Nanobody design against a pentatricopeptide repeat protein

The target was a pentatricopeptide repeat-containing protein from Bdelloidea, possibly a single domain of it.

Target sequence: MKLLNVNKQFKKTLELFDKYTKNNTKTFSSYIITQALKACTHLGDLERGKTIHRHLISSSTKNDLYVTTSLIHLYMQCHDMASAELLFDTTTKKNVTVYGAMMKGYIKK

Starting nanobody, numbered sequentially along the chain: QVQLVETGGGLVQAGGSLRLSCAASGSTSGILVVGWFRQAPGKEREFVATILSSSTSTYYADSVKGRFTISRDNGKNMVYLQMHSLKPEDTAIYYCAALARRPGDSGRLSMYWGQGTQVTVSS

Folding the sequences together gives this model.
Amino acid sequence: MKLLNVNKQFKKTLELFDKYTKNNTKTFSSYIITQALKACTHLGDLERGKTIHRHLISSSTKNDLYVTTSLIHLYMQCHDMASAELLFDTTTKKNVTVYGAMMKGYIKK
Amino acid sequence: QVQLVETGGGLVQAGGSLRLSCAASGSTSGILVVGWFRQAPGKEREFVATILSSSTSTYYADSVKGRFTISRDNGKNMVYLQMHSLKPEDTAIYYCAALARRPGDSGRLSMYWGQGTQVTVSS
């Protein structure tokens, strides 16, 4: 998935993600989630990103700060400021990268 | 309300150094994070560096890692950007920005910007 995103093959990243989730519906690694969210961000696919986010609610990765940072980037890039702000406000432990993602989002409108 | 004023910009030769200062005033107790951004001619404003107001945690853009250092002096409400090994590609207007919660119970996030300071790096 990382090599596909580095080579800007974002649709293929999401195709691979779909095959992975079909074969393993109970566990999502933070690495797999962040690569899928990066692909959504570059494609501007807000609805797919929201679907991934909803599935995290029942997952141990929902509190992972790399996942949170990736979600903020997605929402900001797709102009969903309200969702980014809600996620930021509901995240209990934040690091500098979470704050940096919010600041980067505000400069992009 | 937070007011930010940048100083320290100027003309410098490639390989040189500059230190930018950002003075914060007004309702500064609500500031969560301060950052530096820059905008080169014909380009969009881009992230440079951030520092948390409550700790020494910092984060840098890849293009400036190892050359720039962000720091702060809470007693003076100052944030600094020390720039070394400057390149012509670093030429830009540099902006100080603060992400802060507004005073009051709402806690809404607001982004405040300075007016910017010009940095010019000649070859």
């Amino acid at each position: 998935m990382k090599l596909l995103n580095v080579n800007k093959q974002f649709k293929k990243t999401l195709e691979l993600f779909d095959k992975y989730t079909k074969n393993n519906t109970k566990t999502f690694s933070s690495y797999i989630i962040t690569q899928a969210l990066k692909a959504c961000t570059h494609l501007g696919d807000l609805e797919r990103g929201k679907t991934i986010h909803r599935h995290l609610i029942s997952s141990s990765t929902k509190n992972d700060l790399y996942v949170t940072t990736s979600l903020i980037h997605l929402y900001m890039q797709c102009h969903d400021m309200a969702s980014a702000e809600l996620l930021f406000d509901t995240t209990t432990k934040k690091n500098v990268t979470v704050y940096g993602a919010m600041m980067k989002g505000y400069i992009k409108k | 309300q937070v007011q930010l004023v940048e100083t320290g910009g100027g003309l410098v030769q490639a390989g040189g150094s500059l230190r930018l200062s950002c003075a914060a005033s007004g309702s500064t107790s609500g500031i969560l994070v301060v950052g530096w951004f820059r905008q080169a001619p014909g380009k969009e404003r881009e992230f440079v560096a951030t520092i948390l107001s409550s700790s020494t945690s910092t984060y840098y853009a890849d293009s400036v890692k190892g050359r720039f250092t962000i720091s702060r002096d809470n007693g003076k409400n100052m944030v600094y950007l020390q720039m070394h090994s400057l390149k012509p590609e670093d030429t830009a207007i540099y902006y100080c920005a603060a992400l802060a919660r507004r005073p009051g119970d709402s806690g809404r996030l607001s982004m405040y910007w300075g007016q910017g300071t010009q940095v010019t790096v000649s070859s």

All structures and effects on binding described here came from a prediction model, and none was measured in a laboratory.

The first mutant, A97I in the binder's CDR3, outperformed the starting design in silico. Alanine had only grazed target M103, whereas the longer, branched isoleucine rested against it. Binder R45 gained a hydrogen bond to the backbone of target I107, and binder Y59 gained one to target K104, although binder F37 and L99 came away from M103. Better hydrophobic filling beside the methionine may have reseated the nanobody. This mutant became the parent, the design on which further mutations were made.

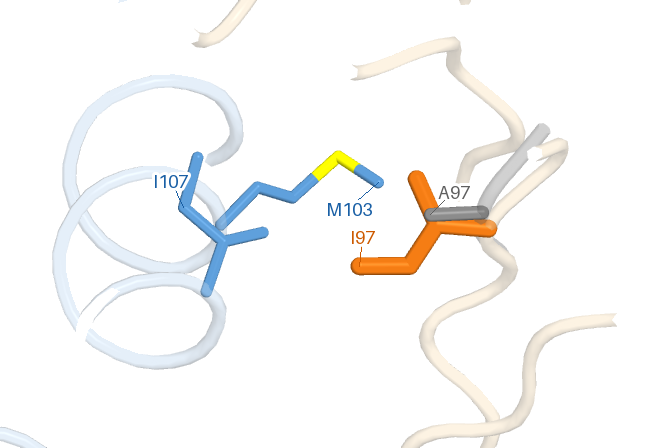
Binder mutation A97I with target M103 and I107, showing the old side chain in gray, the new one in orange and target residues in blue. These views use one predicted model apiece and draw its polar contacts as dashes; the text counts only contacts that most of the models share.

L109F, also in CDR3, was predicted to weaken binding. Leucine had lain against target F88, and phenylalanine kept that contact while also reaching target M102. The contacts did not explain the decline, and the parent kept its leucine.

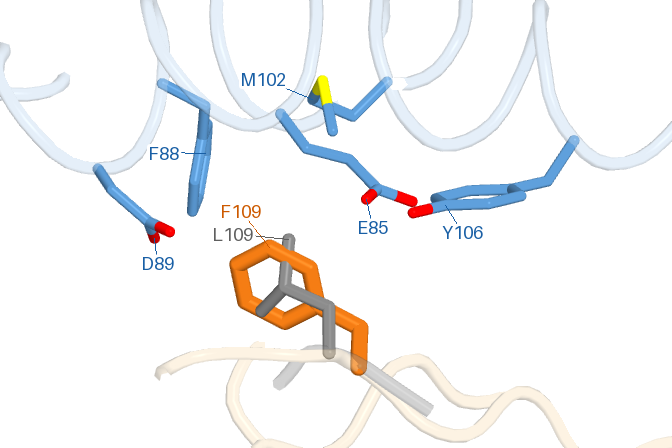
Binder mutation L109F with target E85, F88, D89, M102 and Y106.

With G35R in CDR1, the nanobody was far less likely to bind, by the model. Glycine had made only glancing contact with target M103. Arginine pressed against it, but binder E44 lost its salt bridge to target K108, binder R45 its hydrogen bond to target I107, and binder F47 its contact with target K104. A long side chain probably had no room here and displaced the framework, so glycine stayed.

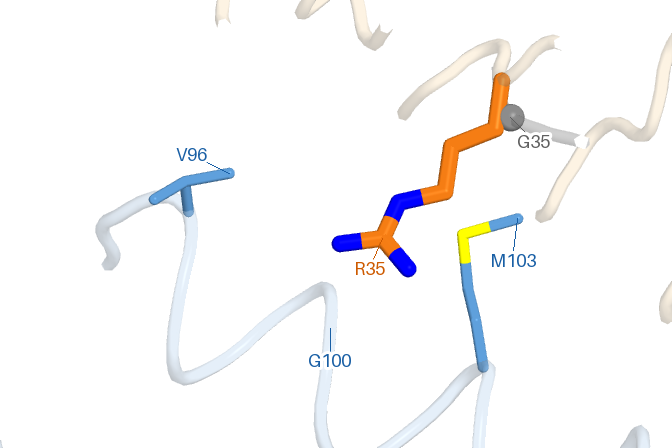
Binder mutation G35R with target V96, G100 and M103.

The predicted effect of V33S in CDR1 was positive. Valine had touched target Y99 and M103, and the smaller serine touched only Y99. Meanwhile, binder F47 and T50 settled onto M103, and binder Y59 reached target G100. Trimming this side chain may have let its neighbors approach the target helix more closely. V33S was carried forward in the new parent.

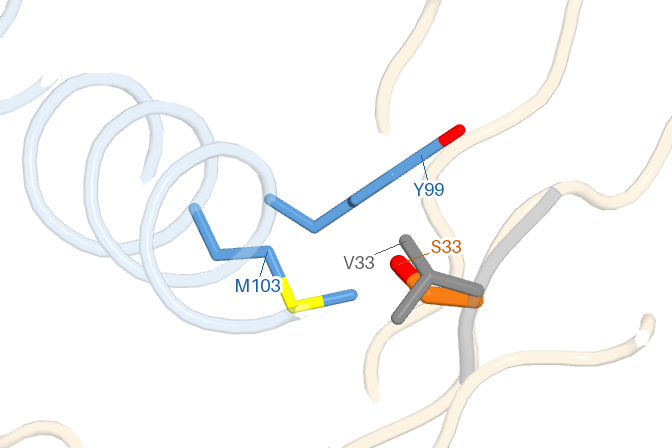
Binder mutation V33S with target Y99 and M103.

The CDR2 pair L52V/Y59E left predicted binding about the same. Valine covered target V96 and Y99, as leucine had. At binder position 59, glutamate still met target V96 and T97, lost the contact with target G100, and replaced tyrosine's hydrogen bond to target K104 with a salt bridge. Charge pairs at an exposed surface compete with water and often add little, though the two mutations could also have offset each other. Neither was kept.

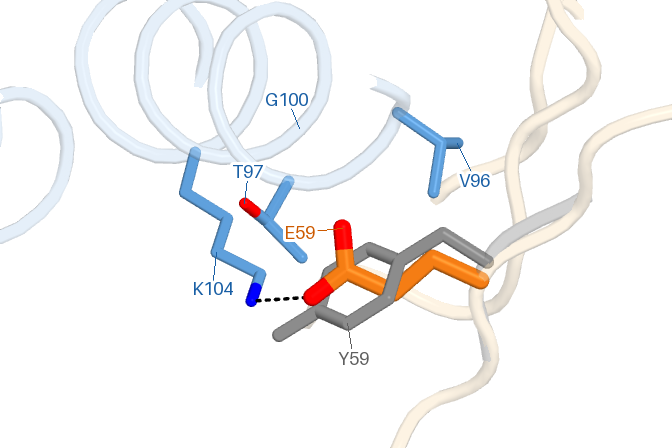
Binder mutation Y59E with target V96, T97, G100 and K104.

S57D in CDR2 performed on a par with the parent in silico. Serine and aspartate both leaned on target V96, while binder W113 lost touch with target I107. The new negative charge found no partner, and its tolerance suggested a fairly exposed position. The parent was unchanged.

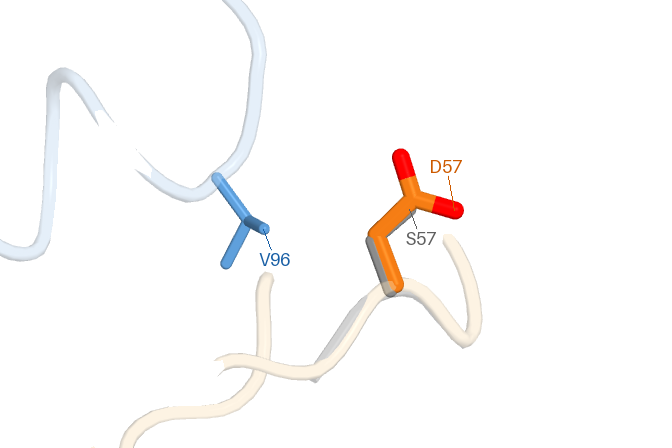
Binder mutation S57D with target V96.

L109N was predicted to destabilize the complex and was dropped. Asparagine remained next to target F88, but a polar amide is a poorer partner for an aromatic ring than leucine's hydrocarbon branch. Since phenylalanine had also fared worse here, the site seemed to favor leucine's shape as well as its nonpolar character.

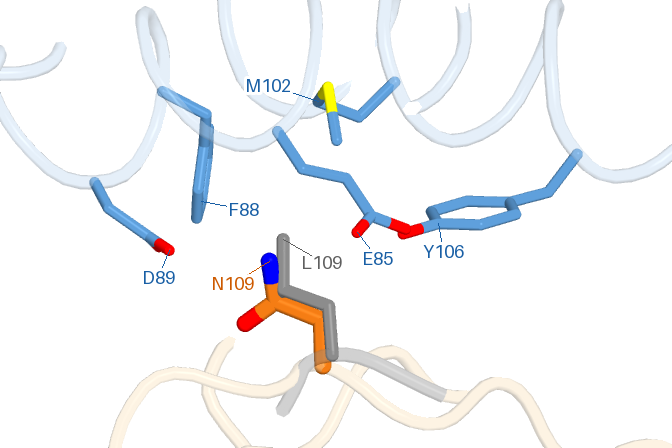
Binder mutation L109N with target E85, F88, D89, M102 and Y106.

The double mutant I97A/R101P underperformed the parent in silico by a wide margin. In this parent, binder I97 lightly brushed target M103 and I107, and alanine brushed only M103. Binder R101 had formed a salt bridge with target D89, whereas proline made no lasting contact. Binder R45 also let go of I107, and binder F47 of M103. Lost filling, the missing charge pair and proline's constraint on CDR3 could each have contributed. Both mutations were discarded.

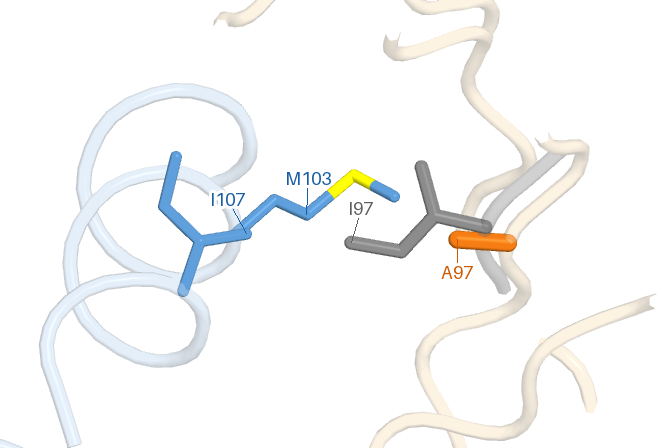
Binder mutation I97A with target M103 and I107.

For I97Y/L109N, the predicted effect was strongly negative. The model could not place this nanobody on the target with confidence, so no new contacts could be read. L109N had already been unfavorable alone, and tyrosine may have been too bulky for isoleucine's space near target M103 and I107. The parent was retained.

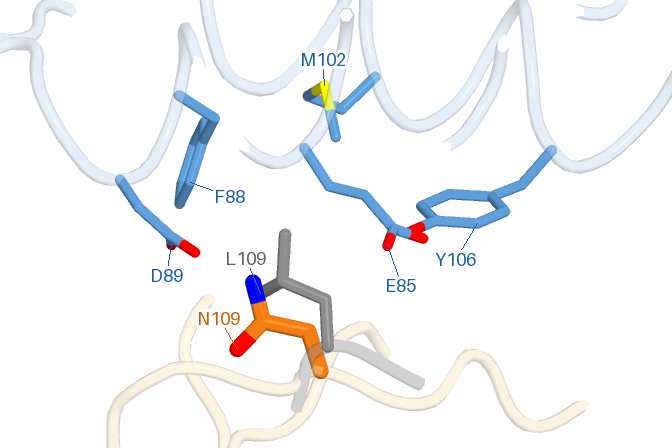
Binder mutation L109N with target E85, F88, D89, M102 and Y106, with the mutant laid onto the earlier design's pose.

S57N/I97V was predicted to weaken binding greatly. Asparagine preserved serine's contact with target V96, and valine lay against target M103. Yet binder F37 moved onto M103 as binder F47 left it, and binder R45 lost its hydrogen bond to target I107. The same shift had accompanied I97A/R101P, which cast suspicion on the shorter side chain at binder position 97, although S57N could not be excluded. Neither was adopted.

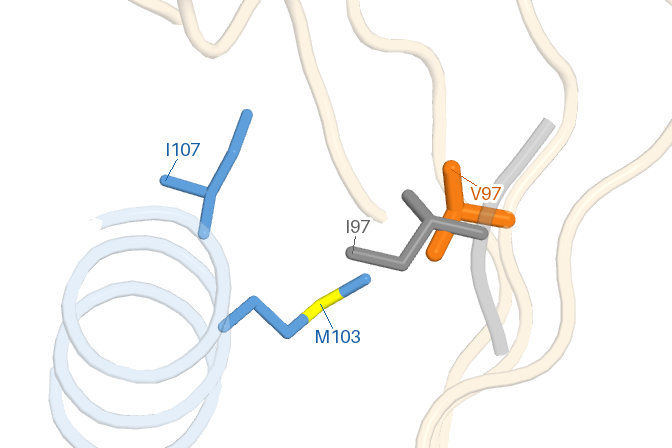
Binder mutation I97V with target M103 and I107.

By the model, S33A/L52G was about as likely to bind as the parent. Alanine met target Y99 just as serine had, suggesting that small size mattered more than the hydroxyl at binder position 33. Glycine gave up leucine's contact with Y99 and hardly reached target V96. Binder S57 also left V96, but binder T50 moved onto it, perhaps compensating. The parent stayed as it was.

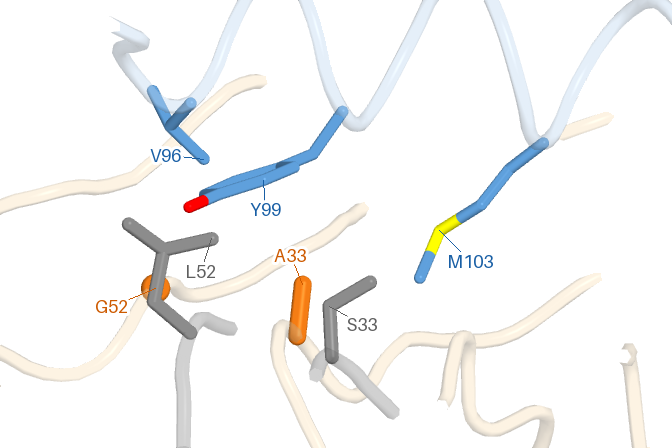
Binder mutations S33A and L52G with target V96, Y99 and M103.

Reversing a CDR3 charge with R101D made the nanobody less likely to bind, by the model. The salt bridge to target D89 disappeared, and aspartate, which would be repelled by D89, found no stable partner. The backbone of binder G107 gained a hydrogen bond to D89, but binder L32 lost target F88 and binder M111 lost target M103. Arginine, which was retained, had probably helped to hold the loop in position.

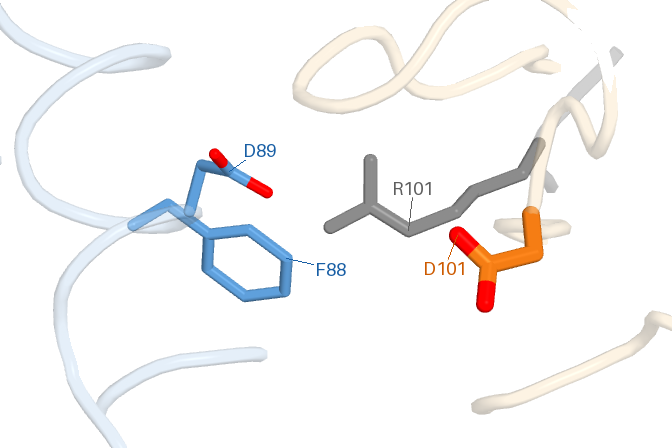
Binder mutation R101D with target F88 and D89.

Y59L/M111P was predicted to stabilize the complex. In CDR2, leucine kept tyrosine's contacts with target V96 and T97 but gave up target G100 and K104, including the hydrogen bond. In CDR3, proline kept methionine's contact with target Y106 but not with target M103. The gain was therefore not evident from the contacts. Leucine may have suited the nonpolar surface of V96, or proline may have stiffened the loop beside the Y106 ring. Neither could be credited alone, and both entered the new parent.

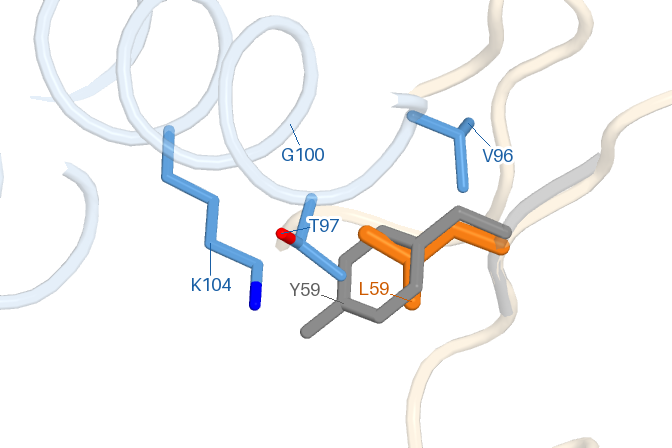
Binder mutation Y59L with target V96, T97, G100 and K104.

G35F fell far short of this parent in silico. Where glycine had scarcely reached target M103, the ring contacted target Y99, G100 and M103. However, binder S33 lost Y99, binder F47 lost M103, and binder R45 lost a hydrogen bond to the backbone of target K109. As with arginine, added bulk seemed to wedge the surfaces apart, even though this side chain was hydrophobic. Glycine was kept.

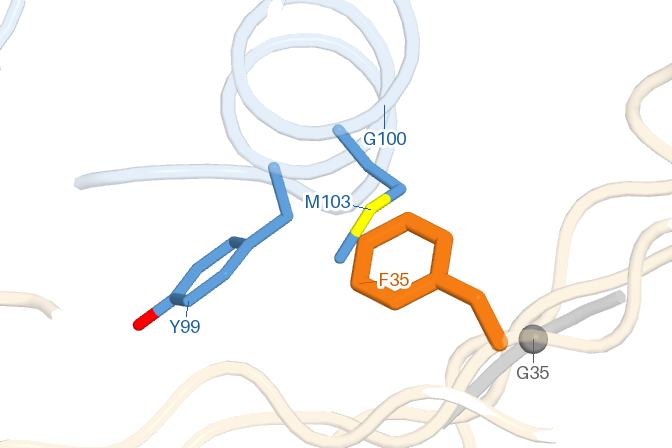
Binder mutation G35F with target Y99, G100 and M103.

The predicted effect of L52Y was negative, and it was not carried forward. Tyrosine touched target V96 and Y99 just as leucine had, so the contacts offered no explanation. Valine and glycine had been tolerated here in double mutants, hinting that this CDR2 position accepted a smaller side chain more readily than a larger one.

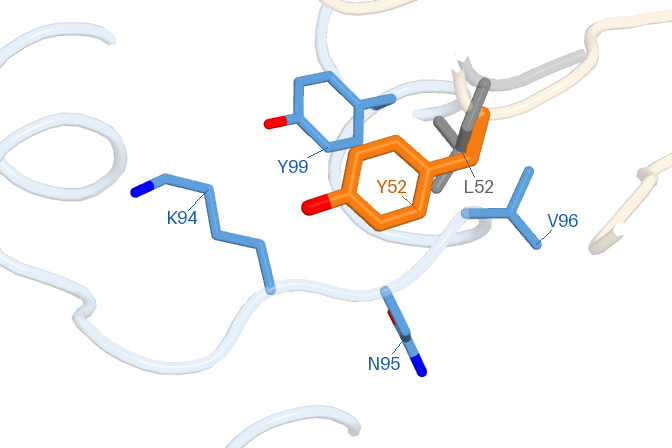
Binder mutation L52Y with target K94, N95, V96 and Y99.

G35L/S57V was much less likely to bind, by the model, and was set aside. No reliable arrangement of the complex emerged to compare with the parent's, in which binder G35 sat near target M103 and binder S57 against target V96. Crowding by leucine would fit the arginine and phenylalanine results at binder position 35, but the share due to S57V remained unknown.

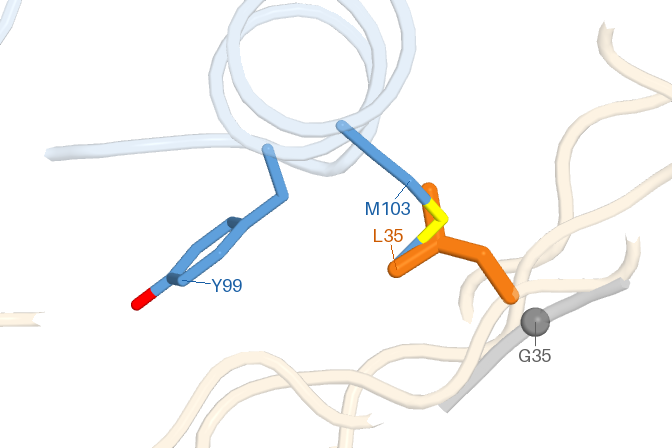
Binder mutation G35L with target Y99 and M103, with the mutant laid onto the earlier design's pose.

T50Y/P111Y was predicted to destabilize the complex severely. In CDR2, threonine had touched target M103, and tyrosine spread over target Y99 and G100 as well. The tyrosine replacing proline kept target Y106 and added a hydrogen bond to target K109. However, binder S33 lost Y99, and binder L99 shifted from M103 to Y99. Binder Y50 lay against the same target residues as F35 had and may have crowded them similarly, though removing proline could also have mattered. Neither mutation was kept.

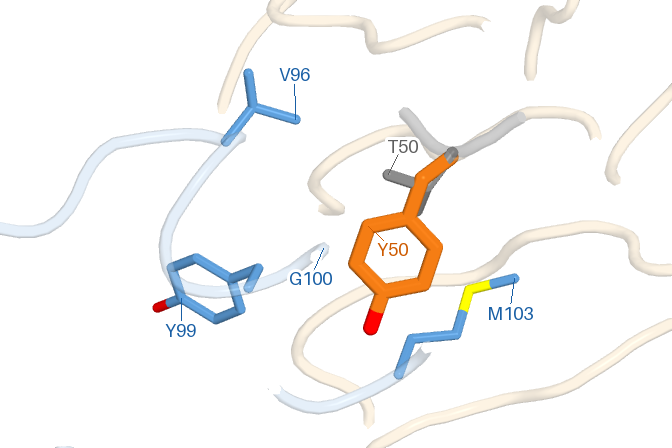
Binder mutation T50Y with target V96, Y99, G100 and M103.

The reversion I97A was predicted to weaken binding. Isoleucine had rested on target M103, which alanine only skimmed. Binder F37 again took the place of binder F47 on M103, and binder R45 lost its hydrogen bonds to the backbone of target I107 and K109. This single mutation supported the inference that isoleucine helped to position the framework, and I97 was retained.

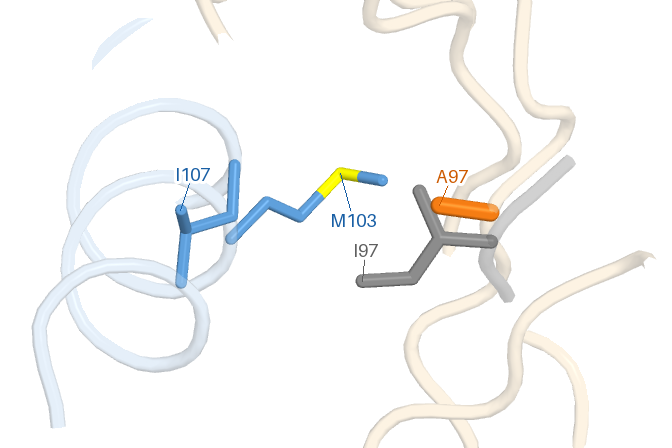
Binder mutation I97A with target M103 and I107.

The best design overall was thus the parent carrying V33S/Y59L/A97I/M111P. It far outperformed the starting nanobody in silico, and its interface was predicted with confidence.

Final sequence: QVQLVETGGGLVQAGGSLRLSCAASGSTSGILSVGWFRQAPGKEREFVATILSSSTSTLYADSVKGRFTISRDNGKNMVYLQMHSLKPEDTAIYYCIALARRPGDSGRLSPYWGQGTQVTVSS

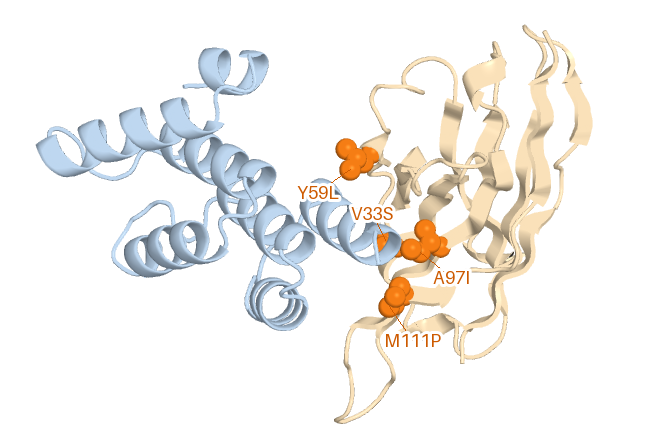
The whole final complex, with the target in pale blue, the binder in pale orange and side chains that differ from the start as orange spheres.

The predictions favored a binder that fitted closely around target M103 and the nonpolar helical surface beside it. Binder F47, T50, I97 and L99 surrounded that methionine, with isoleucine the preferred residue at position 97. Glycine at binder position 35 and a small residue at 33 appeared to leave the necessary room. Target F88 was met by binder L32 and L109, with leucine favored over phenylalanine or asparagine at 109. Binder L52, S57 and L59 covered target V96 and seemed more accommodating, while binder P111 lay against target Y106. L59 and P111 were favored as a pair.

Around this surface, the predictions favored a positive charge at binder position 101 facing target D89. The final model also paired binder R108 with target E85 and binder E44 with target K108, and had binder R45 hydrogen bonded to the target backbone at I107 and K109, although these binder positions were never mutated. The changes to avoid, by the model, were bulk at binder position 35, tyrosine at 52, a negative charge at 101 and alanine at 97. On the weaker evidence of double mutants, so were valine or tyrosine at 97 and tyrosines at 50 and 111 together. Extra contacts from a larger side chain were a poor guide to predicted binding, especially when they cost neighboring residues their own.